# Mutations at the interface of a nanobody and a DUF1844 protein

A glutamate on one of the target's helices is the most distinctive residue of this site, gathering hydrogen bonds from both CDR1 and CDR2 of the starting nanobody (VHH). The target is a DUF1844 domain-containing protein from unclassified Deltaproteobacteria, and the sequence used may be a single domain of it. All structures and effects on binding are computed rather than measured, and may be mistaken.

Target sequence: MGKGPPSLGAPRFLDLVHSLQMGAMVGLGMIQGPGGKRPPVDLPGAKDAIDLLGVLQEKTKGNLTKEEEDVLREGLYHLRMGYMALMNAPPAGHEKGGNQR

Starting nanobody: DVQLVESGGGLVQPGGSLRLSCAASGDISSIWIMGWYRQAPGKQRELVATITSAGSTYYADSVKGRFTISRDNAKNTVYLQMNSLRPEDTAVYYCNALSVTSSSPGRQYWGQGTLVTVSS

This is the structural model for those sequences.
Amino acid sequence: MGKGPPSLGAPRFLDLVHSLQMGAMVGLGMIQGPGGKRPPVDLPGAKDAIDLLGVLQEKTKGNLTKEEEDVLREGLYHLRMGYMALMNAPPAGHEKGGNQR
Amino acid sequence: DVQLVESGGGLVQPGGSLRLSCAASGDISSIWIMGWYRQAPGKQRELVATITSAGSTYYADSVKGRFTISRDNAKNTVYLQMNSLRPEDTAVYYCNALSVTSSSPGRQYWGQGTLVTVSS
Repeated sequence: MGKGPPSLGAPRFLDLVHSLQMGAMVGLGMIQGPGGKRPPVDLPGAKDAIDLLGVLQEKTKGNLTKEEEDVLREGLYHLRMGYMALMNAPPAGHEKGGNQR
Repeated sequence: DVQLVESGGGLVQPGGSLRLSCAASGDISSIWIMGWYRQAPGKQRELVATITSAGSTYYADSVKGRFTISRDNAKNTVYLQMNSLRPEDTAVYYCNALSVTSSSPGRQYWGQGTLVTVSS
């Protein structure tokens, strides 16, 4: 058995989402470090975090508030766009109704 | 480009409150996240709080429960309400905006900074 119920201030679903998004942003070099320097880019780590956010979105489909759904969708959109920009991939594929190579 | 204009810094006693404001203007349609960083003398700049355009917030552990970030989307302005201020909150506070586009993986814009001094 685990400990008793969480106390005031227990993590919410959005706290988990934010943690993964922050990890991805750091890996993509979106967050400047101390002195204005960006951390080294870690594309494999960023991709892992983005993929986990995608898994969360799929596994929670139909069970999110509108706010939770919008935040997750917003984060995935921007993180995937930033990831593709670093890979120098063309951005247009998603706007054509999901037509991929 | 994006311009960020900060206000609200000043001198306050421990336990006091201040409210910082940051208004964004220019090409703001691609802004995903706005927030505040701070830098104390001799220290590295650190993240304080962020808010996304969808309203998701994040706080550094050192300020949770004392600081509140909010956003007025109609004015493209973010606020940092700082309560229960401590001497260790003394720093220059910088507004930050993160923009992401299909051709740029992330571009940060910075305000000029506003000094917050917490001293008895």

Residues are numbered sequentially along each chain, not by an antibody scheme. At the start, the nanobody's CDR1 lies against the target's Met25 and the helical stretch from Glu74 to Leu79. CDR2 meets the target's His18, Val71 and Glu74, while CDR3 runs from its Met30 loop to Leu86. All mutations are in the nanobody, and each variant is built on, and compared with, the best design so far.

## CDR3 and the base of CDR2

The first variant has histidine in place of Thr50 and leucine in place of Pro105, and is inferior by the score. Thr50, in CDR2, only grazes the target's His18, whereas Pro105, in CDR3, rests on its Gly82, Ala85 and Leu86. The variant cannot be placed reliably on the target. Histidine adds bulk and leucine frees a backbone that proline restrains, but their effects cannot be separated.

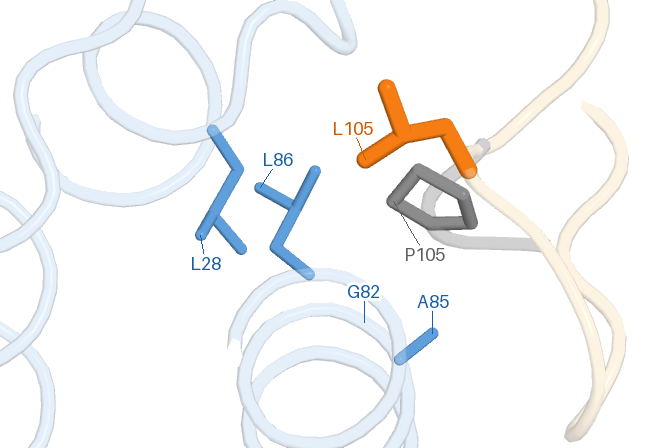
Leucine in place of Pro105 near target Gly82, Ala85 and Leu86, with the old side chain gray, the new one orange and the target's residues blue. Each close-up shows one of several predicted models, with close polar atoms joined by dashes; the text follows the consensus of the predictions, so the two can differ.

Isoleucine in place of Thr101 is expected to reduce affinity sharply. This CDR3 threonine makes only glancing contact with the target's Met81 and Ala85, and the variant has no dependable binding geometry. Such light contacts do not explain the loss, though the loop may lack room for a larger, wholly nonpolar side chain.

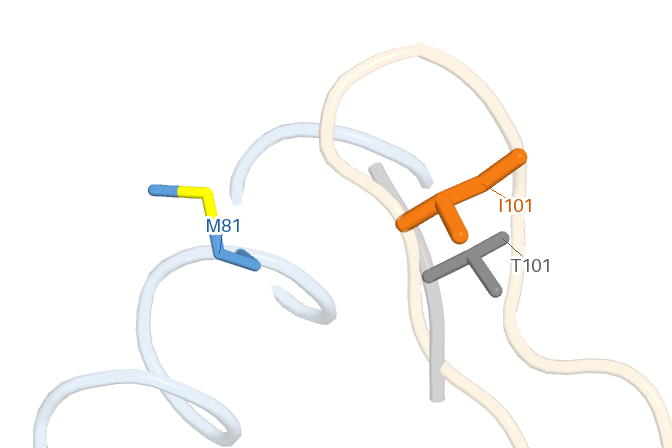
Isoleucine in place of Thr101, beside target Met81.

With phenylalanine in place of Val100, the design is far inferior by the score. Val100 of CDR3 nestles among the target's Met30, His78 and Met81, and the prediction finds no settled position for the variant. Both side chains are hydrophobic, so the likely problem is a ring too large for the space.

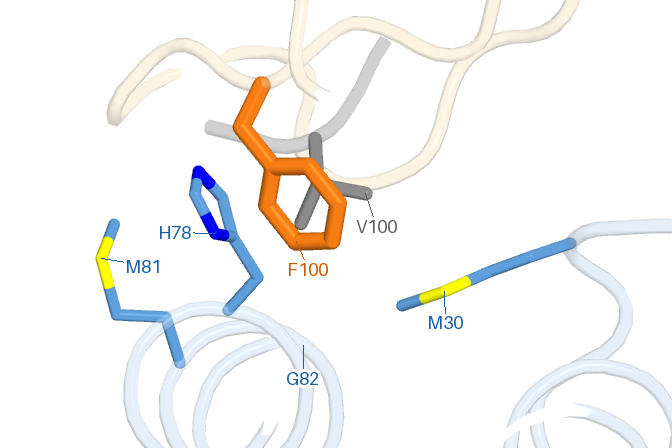
Phenylalanine in place of Val100, among target Met30, His78 and Met81.

## CDR1 and the flanks of CDR3

Histidine in place of Trp32 is expected to reduce affinity greatly. The CDR1 tryptophan covers the target's Met25, Glu74, Gly75, His78 and Leu79, and hydrogen bonds to Glu74. With histidine, the arrangement of the complex becomes uncertain. Glycine leaves a hollow in a helix surface, and a smaller, more polar ring probably cannot fill the one at Gly75.

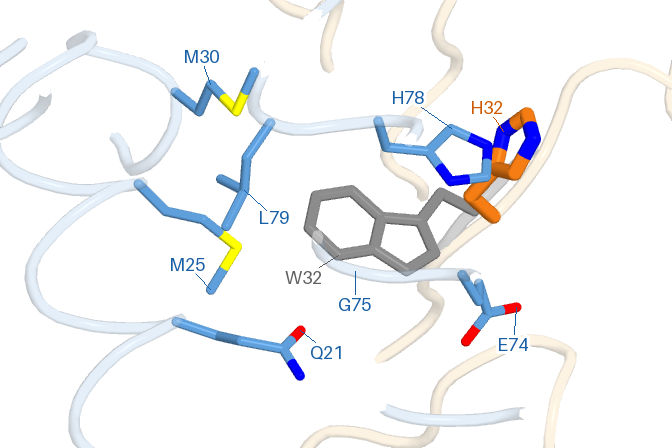
Histidine in place of Trp32, laid onto the earlier design's pose near target Met25, Glu74, Gly75, His78 and Leu79.

A variant with valine in place of Gln108 is inferior by the score. Late in CDR3, Gln108 hydrogen bonds to the backbone of the target's Met30 and leans on its Gln32. No trustworthy model of the complex emerges. Valine is shorter and lacks an amide, which may make it a poor partner for exposed loop backbone.

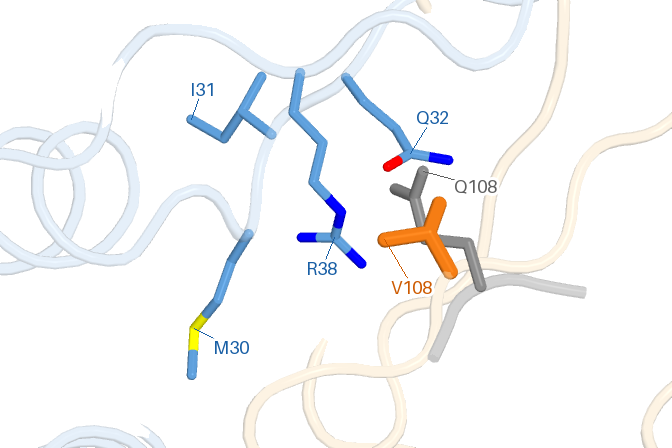
Valine in place of Gln108, near target Met30, Ile31 and Gln32.

Threonine in place of Ser104 is expected to reduce affinity. The CDR3 serine just brushes the target's Ala85, yet an added methyl group leaves the nanobody's placement in doubt. The contacts offer no explanation.

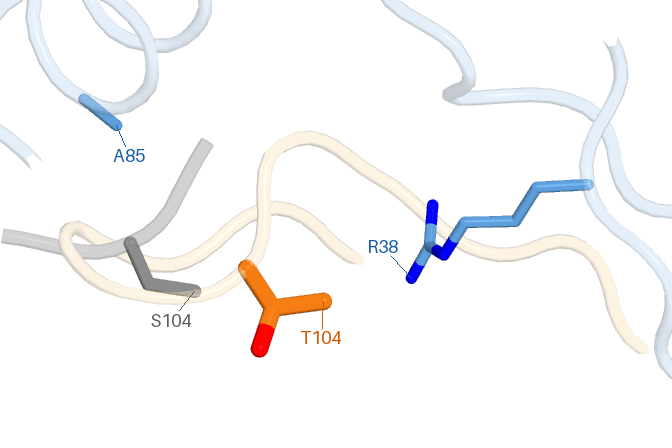
Threonine in place of Ser104, near target Arg38 and Ala85.

## CDR2 against the helices

Tyrosine in place of Ser56 is superior by the score, and this variant becomes the best design so far. The CDR2 serine contacts only the target's Val71, whereas tyrosine keeps that contact and reaches Leu14 and His18 on another helix. The ring probably helps by covering this largely nonpolar patch. The gain comes although the nanobody's Gln108 loses its hydrogen bond to the target's Met30 backbone.

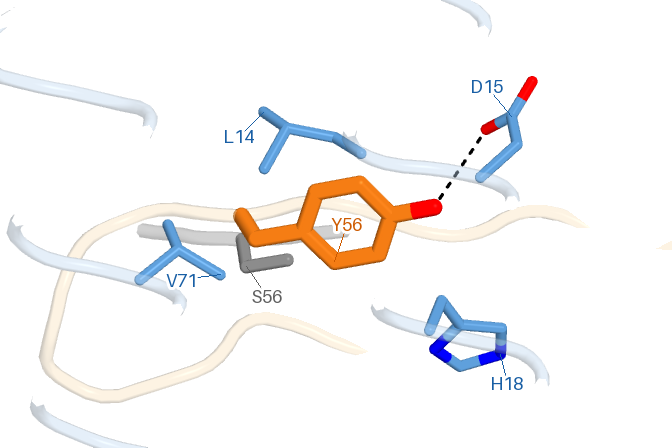
Tyrosine in place of Ser56, with target Leu14, Asp15, His18 and Val71.

Nearby, tryptophan in place of Ala54 is far inferior by the score. Ala54 sits against the target's Asp70, Val71 and Glu74, and its backbone hydrogen bonds to Glu74. The variant yields no convincing complex. A backbone this close to the helix probably leaves no space for an indole ring.

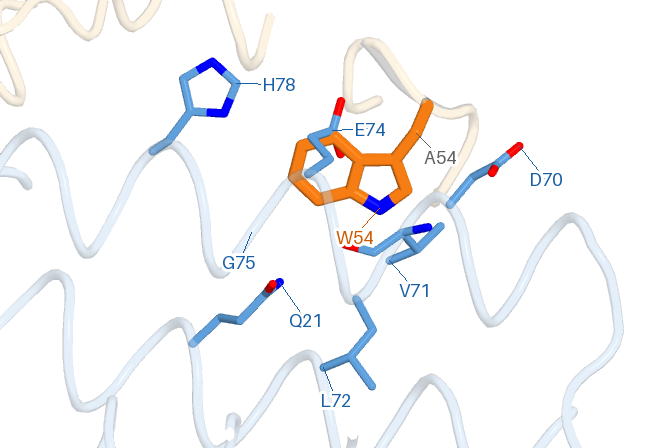
Tryptophan in place of Ala54, laid onto the earlier design's pose near target Asp70, Val71 and Glu74.

## Polar side chains of CDR3 and CDR2

Proline in place of Arg107 is expected to reduce affinity substantially. The CDR3 arginine has only a faint contact with Lys96, near the target's C terminus, but the variant's binding mode is unresolved. Proline restricts the backbone and removes its amide hydrogen, so a distorted loop is a more plausible cause than the lost contact.

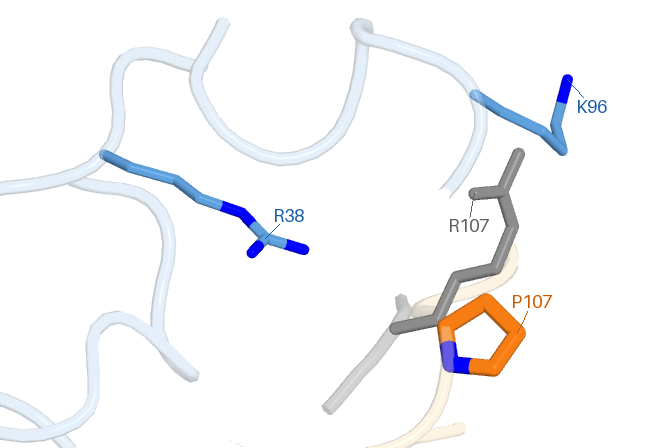
Proline in place of Arg107, laid onto the earlier design's pose near target Arg38 and Lys96.

Lysine in place of Ser53 is about equal by the score and is not kept. In CDR2, Ser53 hydrogen bonds to the target's Glu74 through both side chain and backbone. Lysine retains only the backbone bond and forms no salt bridge in the model, despite its complementary charge.

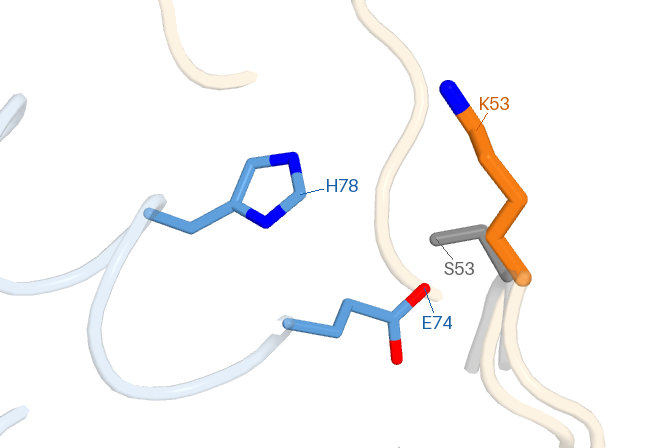
Lysine in place of Ser53, beside target Glu74 and His78.

Asparagine in place of Ser53 is expected to leave affinity much the same, and serine stays. Again only the backbone bond to the target's Glu74 remains. Together, these variants suggest that the serine hydroxyl contributes little in this design.

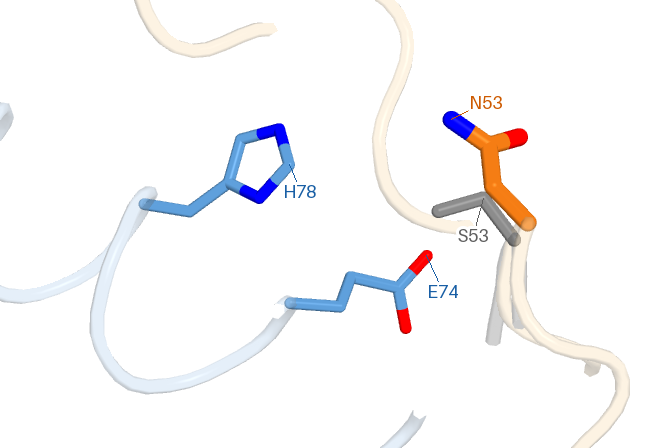
Asparagine in place of Ser53, beside target Glu74 and His78.

Combining glycine in place of Ser103 with threonine in place of Arg107 gives a comparable score, and neither CDR3 mutation is carried forward. Position 103 gives up its slight contact with the target's Ala85, while Thr107 lies more firmly against its Lys96 than arginine does. The effects could cancel, but arginine appears dispensable, consistent with a backbone explanation for the proline result.

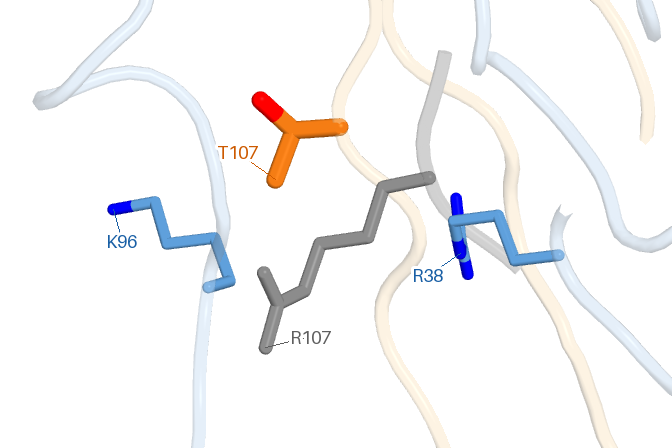
Threonine in place of Arg107, near target Arg38 and Lys96.

## Around the target's methionines

Tyrosine in place of Trp32 is far inferior by the score. In the best design so far, this CDR1 tryptophan still spans the target's Met25, Glu74, Gly75, His78 and Leu79. As with histidine, the variant cannot be positioned with confidence. Aromatic character alone seems insufficient, and the breadth of the fused indole rings is probably what suits this surface.

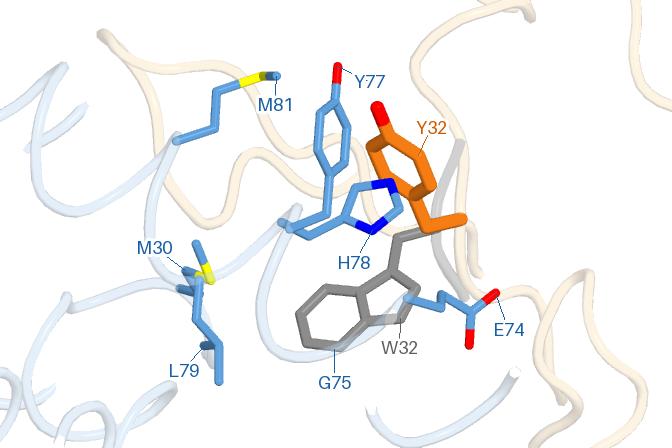
Tyrosine in place of Trp32, laid onto the earlier design's pose near target Glu74, Gly75, His78 and Leu79.

Serine in place of Thr101, together with alanine in place of Gly106, is expected to enhance affinity, and both CDR3 mutations are carried forward. Ser101 remains lightly in touch with the target's Met81 and Ala85 and now grazes Gly82. Gly106 only skims the target's Met30 and Arg38, whereas alanine sets a methyl group against Met30.

Elsewhere, the nanobody's Tyr56 loses contact with target His18, and its Pro105 with target Gly82 and Ala85. Better packing on Met30 or a better-seated loop could outweigh these losses, but neither mutation is tested alone.

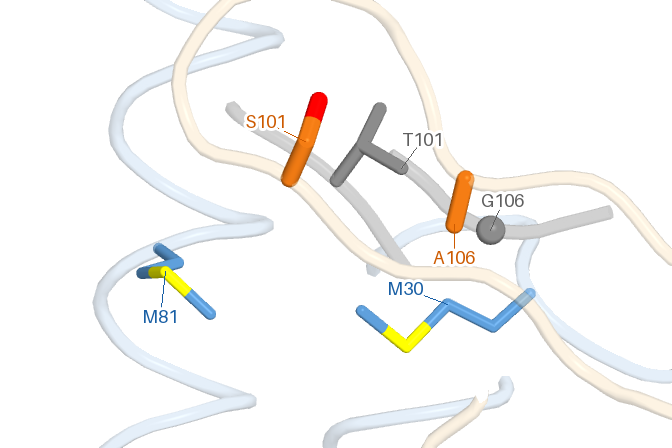
Alanine in place of Gly106 and serine in place of Thr101, with target Met30 and Met81.

## CDR2 and the helix bearing Asp15 and Gln21

Glutamine in place of Thr52 is superior by the score, making this the best design so far. Threonine hydrogen bonds to the target's Glu74, while the longer glutamine bonds to its Gln21 instead. In the nanobody, Ala54 regains contact with target Asp70 and Val71, Tyr56 gains a hydrogen bond to target Asp15, and Ser53 loses its backbone bond to target Glu74. The benefit may come from CDR2 settling across both helices as much as from the glutamine's own bond.

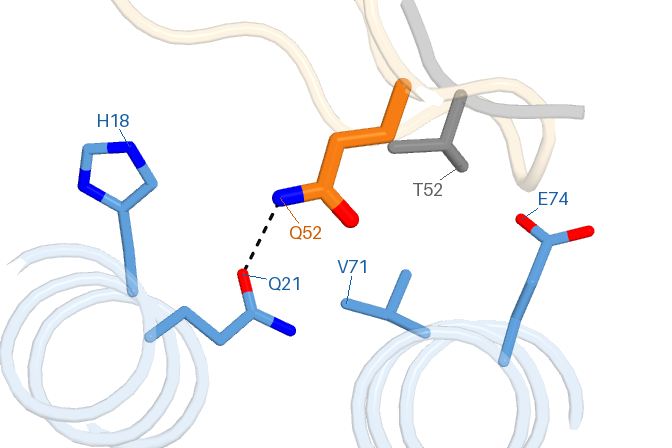
Glutamine in place of Thr52, with target His18, Gln21, Val71 and Glu74.

Valine in place of Tyr56 is expected to reduce affinity markedly. At this stage the tyrosine lies on the target's Leu14, His18 and Val71 and hydrogen bonds to Asp15. Valine meets only the target's Glu67 and Val71, and the nanobody's Ala54 loses contact with Val71. Like serine, valine is apparently too short to bridge the helices.

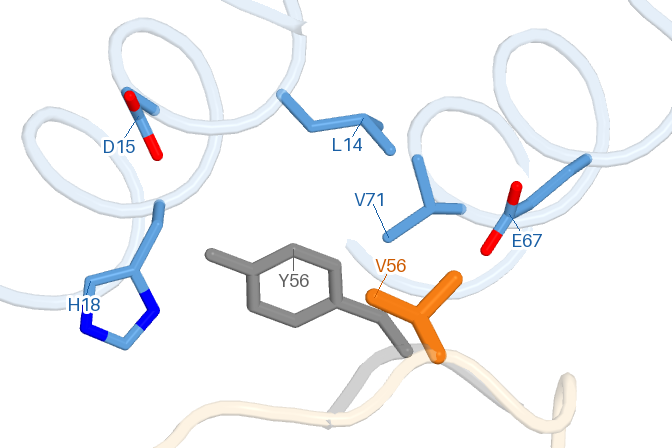
Valine in place of Tyr56, with target Leu14, Asp15, His18, Glu67 and Val71.

With tryptophan in place of Tyr56, the variant is inferior by the score, so tyrosine stays. The indole preserves the contacts with the target's Leu14, His18 and Val71 but makes no hydrogen bond to Asp15. Its smaller penalty compared with valine suggests that a ring supplies much of the benefit and that tyrosine's hydroxyl adds to it.

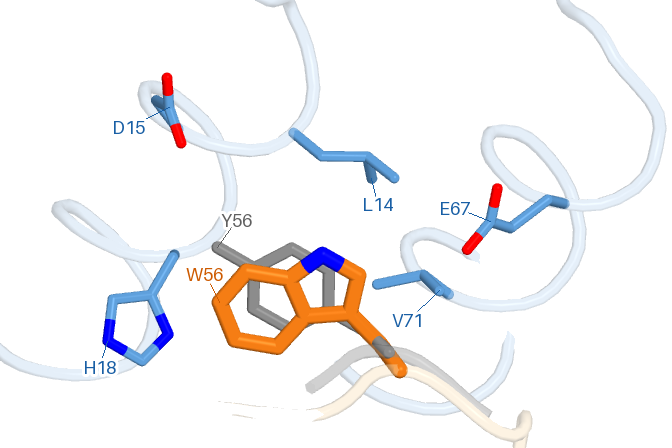
Tryptophan in place of Tyr56, with target Leu14, Asp15, His18 and Val71.

## What the target favors

The best design overall has glutamine in place of Thr52, tyrosine in place of Ser56, serine in place of Thr101 and alanine in place of Gly106. It is far superior to the starting design by the score, and its interface is predicted with confidence.

Final nanobody: DVQLVESGGGLVQPGGSLRLSCAASGDISSIWIMGWYRQAPGKQRELVATIQSAGYTYYADSVKGRFTISRDNAKNTVYLQMNSLRPEDTAVYYCNALSVSSSSPARQYWGQGTLVTVSS

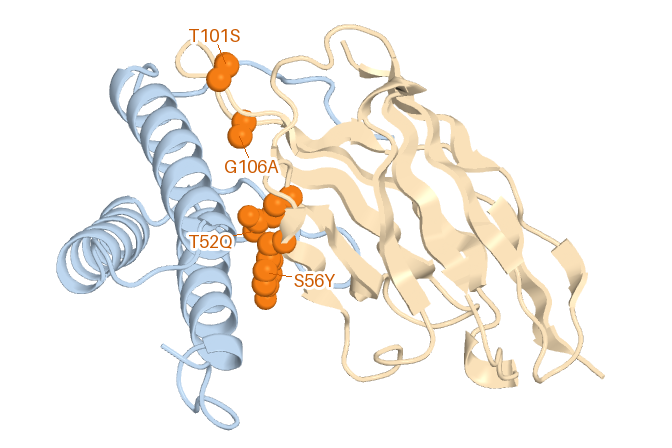
The whole final complex, with the target pale blue, the nanobody pale orange and the side chains that differ from the start as orange spheres.

The predictions favor tryptophan at nanobody position 32, over the target's Met25, Gly75, His78 and Leu79, and a compact hydrophobic residue at 100, among its Met30, His78 and Met81. In CDR2, they favor glutamine at 52 to reach target Gln21, a small residue at 54 whose backbone bonds to target Glu74, and tyrosine at 56 to cover target Leu14, His18 and Val71 and bond to Asp15. Position 53 accepts varied polar side chains.

In CDR3, the predictions favor serine at 101 and alanine at 106, as a pair, and serine at 104. Glutamine is preferred at 108, where it finally lies on the target's Ile31 and bonds to the Gln32 backbone. The changes to avoid, by these predictions, are smaller rings at 32, added bulk at 54, 100, 101 or 104, short side chains at 56, proline at 107, and histidine at 50 combined with leucine at 105.